# A minibinder on the SseB N-terminal domain

The binder covers a largely nonpolar patch of strands and loops, bordered by helices that carry arginines. This surface belongs to the target, an SseB protein N-terminal domain-containing protein from Streptomyces.

Target sequence, possibly one domain of the protein: MAGSDQPRPDAREETERRRRAFAVLLGEFRRTPVLVPLGDGPGPDAERGLLTADLGGVGFILAFSDEQALARYAVARGEAARKWRYRTVLGARLLDVAVPAAGVPCGVALDCADGEGGMVFPPVRGVVPDAVAVDVDGGAGDER

Starting binder, 69 residues: SKPEEKEKEAEELLKELEKKYGDKDEEGRLMVWLYRKLYEILKFADPEDPRYKSIARILIKKGEEALAQ

In silico complex, binder last:
């Protein structure tokens, strides 16, 4: 009786499943309009950049699935009474246009006040355009 | 090195960042949240994938800089 004796999924199979899940989420994000608050600063809206967080010189544009997700962020910051101005931008446009325009290595953080419900799209090949992806440090052609 | 060593190094840095910044303020919590999300991506990356090297570099470099402050 051999018909149901298949090997259990191994660690490689689980890893590939999770990798495919990330790719699905990236594709869904690219097709989704999201809310991106304008950054803090003086001056008119036209001169204010998009709200970003900094991780040691790597930026992350803060994007929100809806007004409730933005409101959770506002509460977490103690700024629920602030008038939040934002742009609605397609996820693909954030990754393909806004990220390259940032002038620093930059990704996107979606729903950053939602714990496990949020996502990060890092500034790497396959996520952002190659020209602005963080360099592979294992490349042998640099200052080594 | 080995991919397993880089993943362990990033996990250790994440634990230290959580201790130092996890309850400090909203900026610290956001930084730790970003670092954790990047670490989760690293765990599932193929070691031969250029994105693995890029994510590992971000995690290790930024974690060390944050702890040195």

The binder's second helix lies across the patch, while its third helix meets the neighboring loops. All structures and effects described here are computed predictions, untested by experiment. Each variant is made from, and compared with, the best design so far, called the working design.

## The nonpolar patch and its rim

The first mutation, Ile41Asn in helix 2, is disfavored by the calculation and is not kept. Both side chains rest against the target's Pro122, but a polar amide is probably a poorer partner for the proline ring. A new salt bridge from binder Asp46 to target Arg19 does not make up the difference.

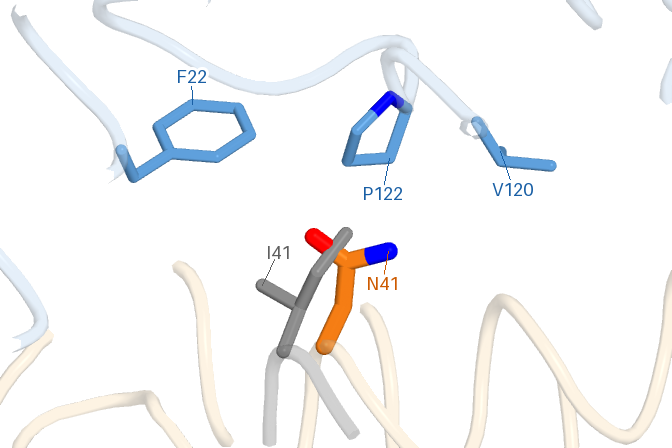
Ile41Asn, with the old side chain in gray, the new one in orange, and target Phe22, Val120 and Pro122 in blue. Only one of the repeated predictions is pictured each time, with dashes for its possible hydrogen bonds; some don't hold up in repeat predictions, and the text doesn't count them.

With Arg57Tyr in helix 3, predicted binding is stronger, and this variant becomes the working design. The arginine only grazes the target's Asp135 and Asp137, whereas the tyrosine lies against its Val134 and Val136. Covering two valines with a ring appears to be worth more than holding a positive charge loosely near acids.

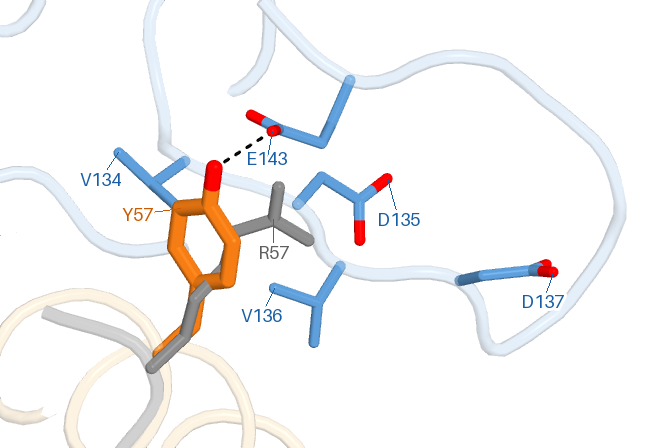
Arg57Tyr beside target Val134, Asp135, Val136 and Asp137.

Combining Leu30Asn and Tyr35Lys in helix 2 makes predicted binding far weaker. In the working design, Leu30 sits among the target's Ala53, Leu62 and Cys112, and Tyr35 leans on target Leu55. The variant cannot be placed reliably on the target, so its contacts are unknown. Polar groups plausibly suit these nonpolar sites badly, though either mutation could be responsible.

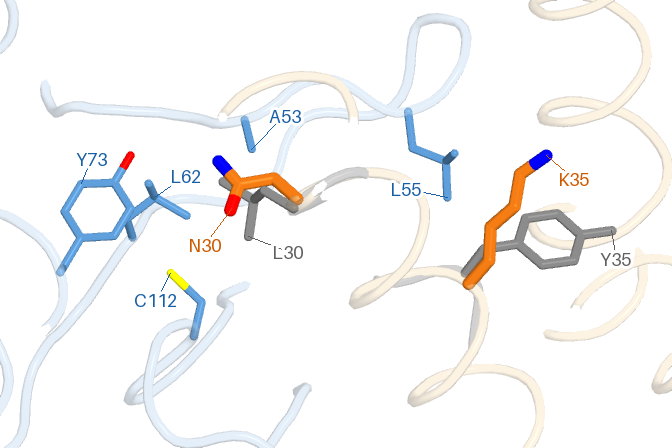
Leu30Asn and Tyr35Lys with target Ala53, Leu55, Leu62 and Cys112.

Phe44Ile and Ala45Ile, where helix 2 runs into a loop, are favored together, and both are carried forward. Ile44 meets the target's Arg18 as the phenylalanine does, while position 45 goes from brushing target Thr15 to having no lasting contact. Elsewhere, binder Ile41 gains target Phe22 and binder Ile55 gains target Val124. The binder may be seated better, but neither mutation can be credited alone.

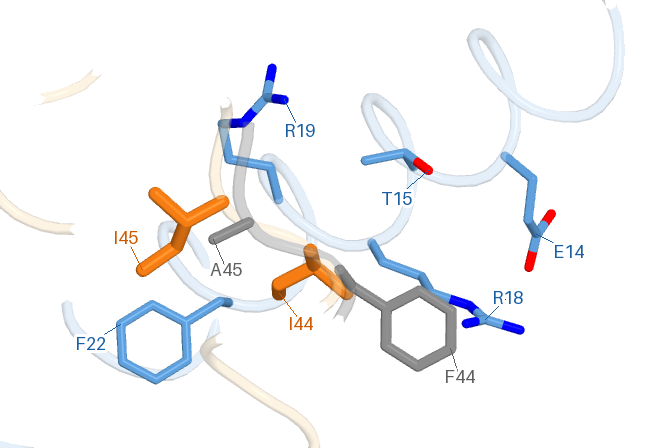
Phe44Ile and Ala45Ile near target Thr15, Arg18, Arg19 and Phe22.

## The central strands and adjoining loops

Leu34Ile in helix 2 with Ile58Leu in helix 3 leaves predicted binding about the same, so the working design stands. Ile34 keeps the target's Phe60 and adds its Leu55, while Leu58 keeps target Pro123 and trades Val134 for Val58. Both swaps preserve size and hydrophobicity, and the gains and losses seem to cancel.

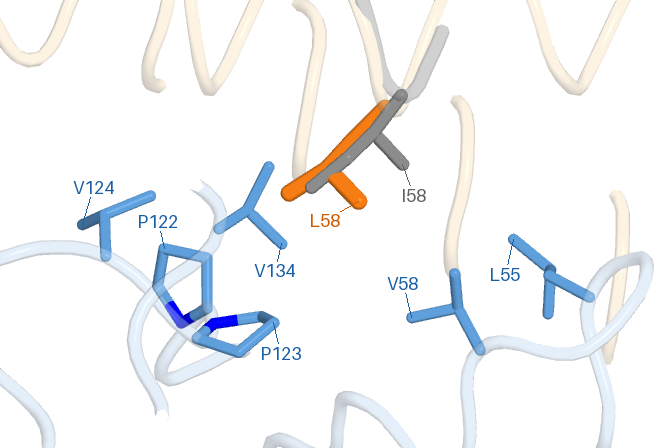
Ile58Leu among target Val58, Pro123 and Val134.

Paired instead with Glu65Ser in helix 3, Leu34Ile gives stronger predicted binding, and both mutations join the working design. This time Ile34 reaches the target's Ala109 and Val120 as well as Phe60. Position 65 only skims target Gly56, before and after. The broader packing on the strands may help, but Leu34Ile has now given different results with different partners, so its own share is uncertain.

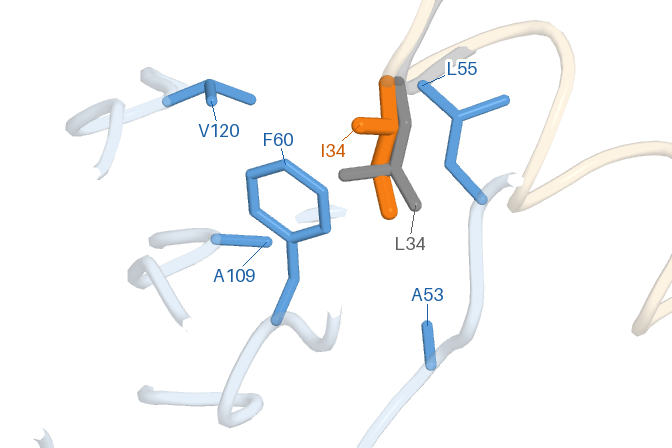
Leu34Ile facing target Phe60, Ala109 and Val120.

The calculation disfavors Lys6Leu combined with Tyr57Glu. Position 6, in helix 1, has no persistent contact with the target in either form. Glu57 gives up the tyrosine's hold on target Val134 and scarcely reaches Val136. Losing the ring is the likelier cause, consistent with Arg57Tyr, although an effect of Leu6 cannot be excluded.

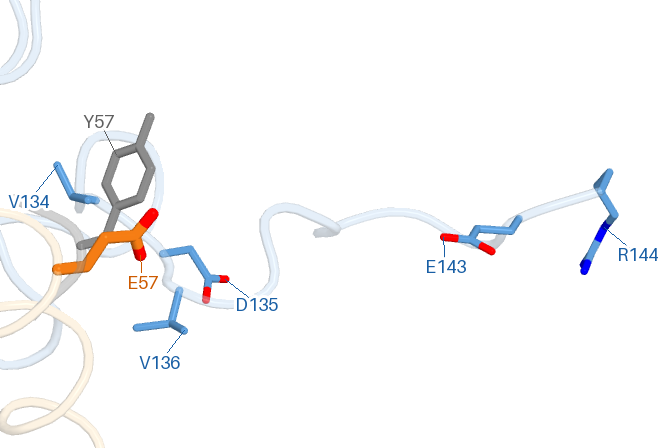
Tyr57Glu next to target Val134, Asp135 and Val136.

Predicted binding is weaker with Glu26Asp and Leu38Ile, both in helix 2. The shorter Asp26 retains the target's Arg77 but loses Ala76. Ile38 touches target Phe60 in place of Val120 and Pro122. Even conservative swaps alter reach and branching, and either change could account for the result.

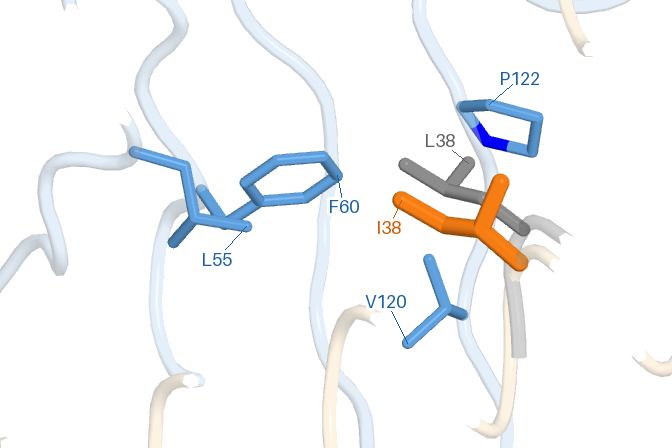
Leu38Ile with target Phe60, Val120 and Pro122.

## The flanking loops and the strand at target Leu55

Lys43Phe in helix 2 and Arg51Tyr in helix 3 are strongly disfavored as a pair. Position 43 stays marginal, brushing the target's Arg18 instead of Thr15. Tyr51 keeps target Val124 and Arg125 and adds Phe22 and Gly126. Meanwhile, binder Ile34 loses target Ala109 and Val120, and binder Ile44 loses target Arg18. The new rings may shift the binder, gaining contact at the edge at a cost to the center.

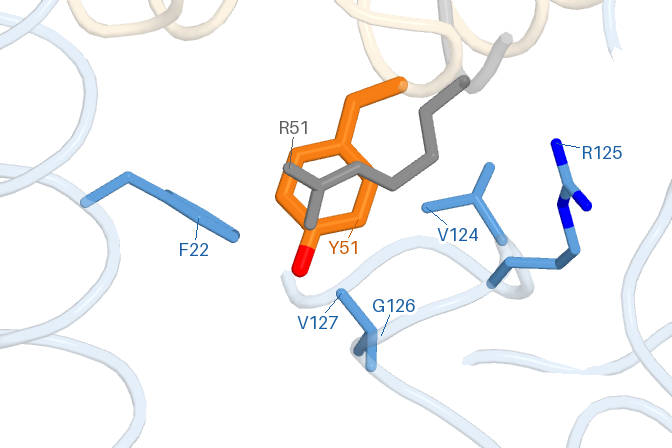
Arg51Tyr beside target Phe22, Val124, Arg125 and Gly126.

On its own, Tyr35Met in helix 2 weakens predicted binding. Methionine still touches the target's Leu55, but binder Leu30 comes away from target Ala53 and Leu62. A flat, rigid ring may brace the helix better than a flexible chain does.

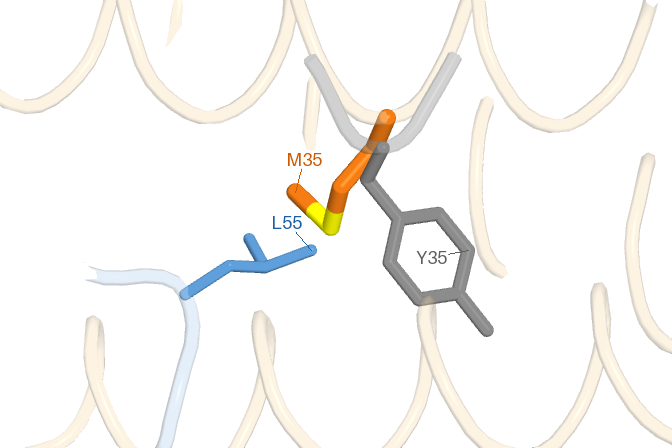
Tyr35Met and target Leu55.

Tyr57Pro makes predicted binding much weaker. Proline retains the target's Val136 but not Val134, and the binder's neighboring Ile58 loses target Pro123. Proline also lacks the backbone NH needed for helical hydrogen bonding, so it probably distorts helix 3 besides covering less surface.

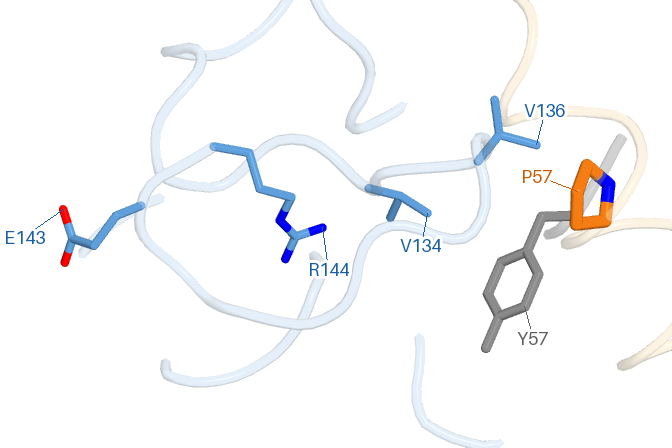
Tyr57Pro near target Val134 and Val136.

The charge reversal Arg51Asp is disfavored by the calculation. Aspartate keeps the contacts with target Val124 and Arg125 and even adds a hydrogen bond to the latter's backbone, so the local contacts do not explain the result. Farther away, binder Ile34 and Leu38 both lose target Val120, which may contribute.

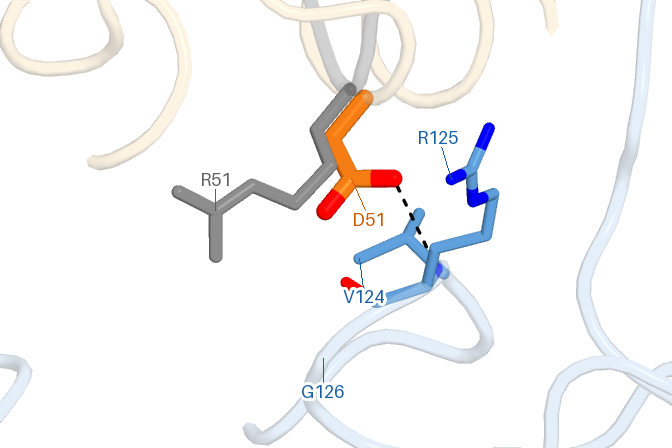
Arg51Asp alongside target Val124, Arg125 and Gly126.

For Met31Tyr in helix 2, predicted binding is far weaker. Either side chain lies against the target's Leu55, and binder Ile34 loses target Val120, which hardly explains so large a drop. One possibility is that the bulky ring cannot adapt to a space that methionine fits.

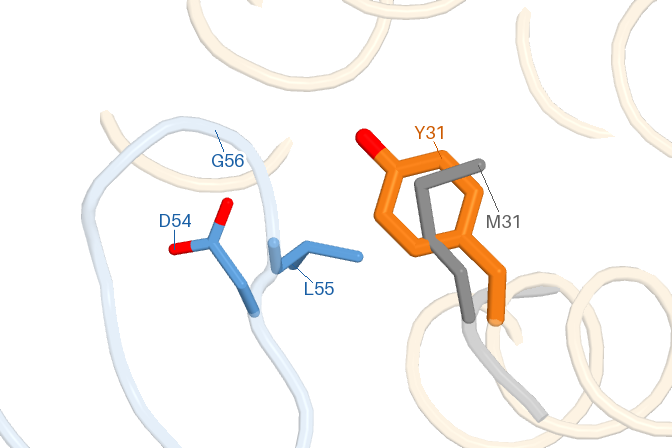
Met31Tyr with target Asp54, Leu55 and Gly56.

Ser65Gly, near the end of helix 3, is disfavored. Serine's faint contact with target Gly56 disappears, and binder Ile34 and Leu38 again part from target Val120. Since the direct contact is so slight, glycine's tendency to loosen helices is a plausible cause.

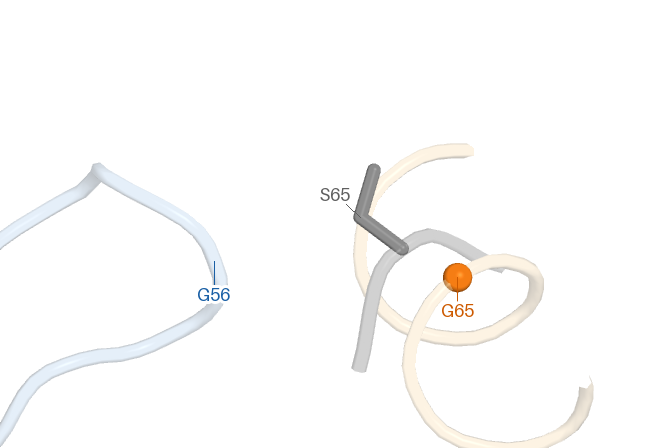
Ser65Gly near target Gly56.

## The two ends of helix 2

The calculation strongly disfavors Leu30Phe with Ile41Val. Phe30 keeps the target's Cys112 but leaves Ala53 and Leu62 for Tyr73, Ala76, Arg77 and Ala113, suggesting that the ring is too large for the leucine's site. Val41 retains target Phe22 and Pro122, although binder Leu38 loses that proline. The effects of the two mutations cannot be separated.

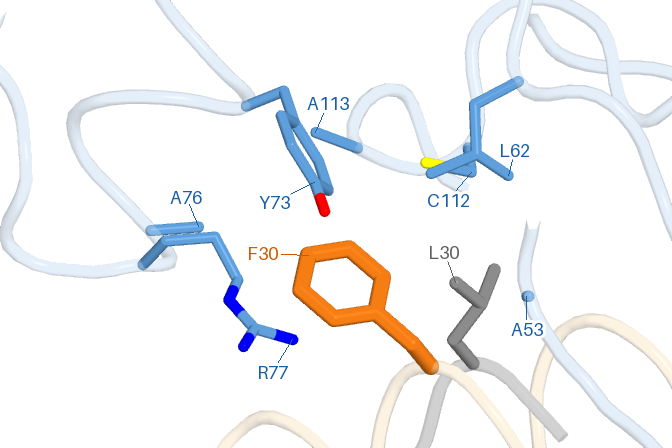
Leu30Phe among target Ala53, Leu62, Tyr73, Ala76, Arg77 and Cys112.

Predicted binding is essentially unchanged by Lys43Gln, and the mutation is not adopted. Both residues only graze the target's Thr15, and no other contact changes. The positive charge here seems to matter little.

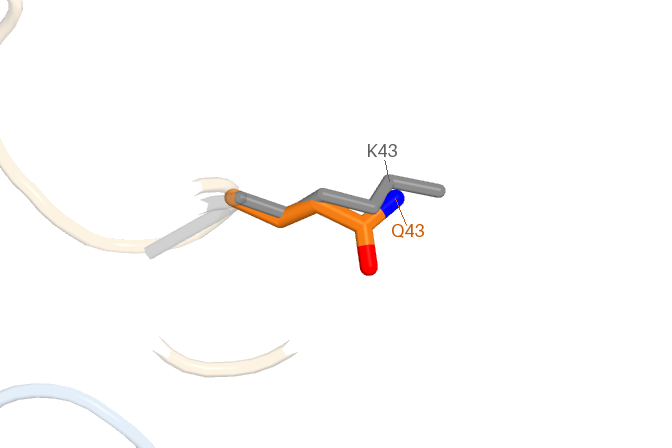
Lys43Gln, with no target residue near enough to be drawn.

Tyr39Gly together with the reversion Ile44Phe gives much weaker predicted binding. Position 39 has no stable target contact either way. Ile44 rests on target Arg18 and hydrogen bonds through its backbone to Arg19, whereas Phe44 hardly reaches them. Binder Leu38 also loses target Val120 and Pro122. Because Phe44 does engage both arginines in the starting design, a helix loosened by glycine is a reasonable suspect, though it is not tested alone.

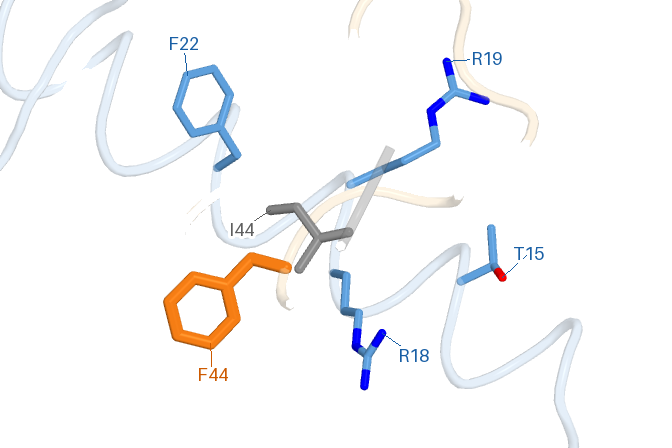
Ile44Phe beside target Thr15, Arg18, Arg19 and Phe22.

## The whole interface

The best design carries Leu34Ile, Phe44Ile, Ala45Ile, Arg57Tyr and Glu65Ser. Its predicted binding is far stronger than that of the starting design, and its interface is modelled with confidence.

Final sequence: SKPEEKEKEAEELLKELEKKYGDKDEEGRLMVWIYRKLYEILKIIDPEDPRYKSIAYILIKKGESALAQ

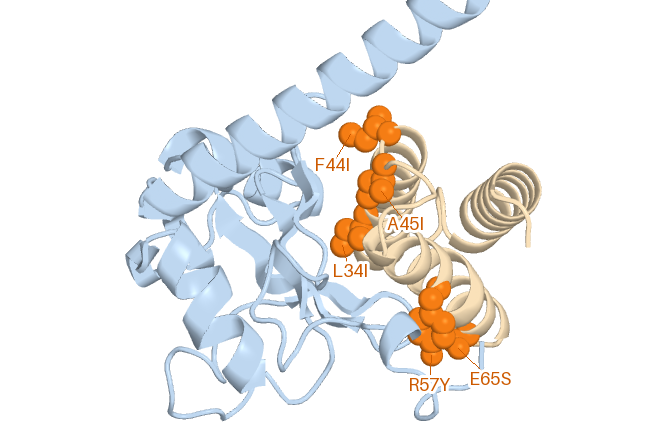
The final complex, with the target in pale blue, the binder in pale orange, and side chains that differ from the start as orange spheres.

The predictions favor a closely fitted nonpolar face on helix 2. Binder Leu30, Ile34, Leu38 and Ile41 supply medium-sized aliphatic side chains along a track from the target's Ala53 and Leu62, over Phe60 and Val120, to Pro122 and Phe22. Beside target Leu55, the preference is for methionine at binder position 31 and tyrosine at 35. Binder Ile44 meets target Arg18 and Arg19. Binder Trp33 and Lys37 hydrogen bond to the backbone of the target loop around Gly115, but neither is varied, so their importance is untested.

On helix 3, the predictions favor tyrosine at 57, covering the target's Val134 and Val136, and retaining arginine at 51. They disfavor variants that put polar residues on the nonpolar face, bring rings to binder positions 30, 31 or 51, or place glycine or proline in the contacting helices, although several of these lessons rest on paired mutations. Across these variants, an extra contact at the rim seems to count for less than keeping helix 2 seated on the central patch.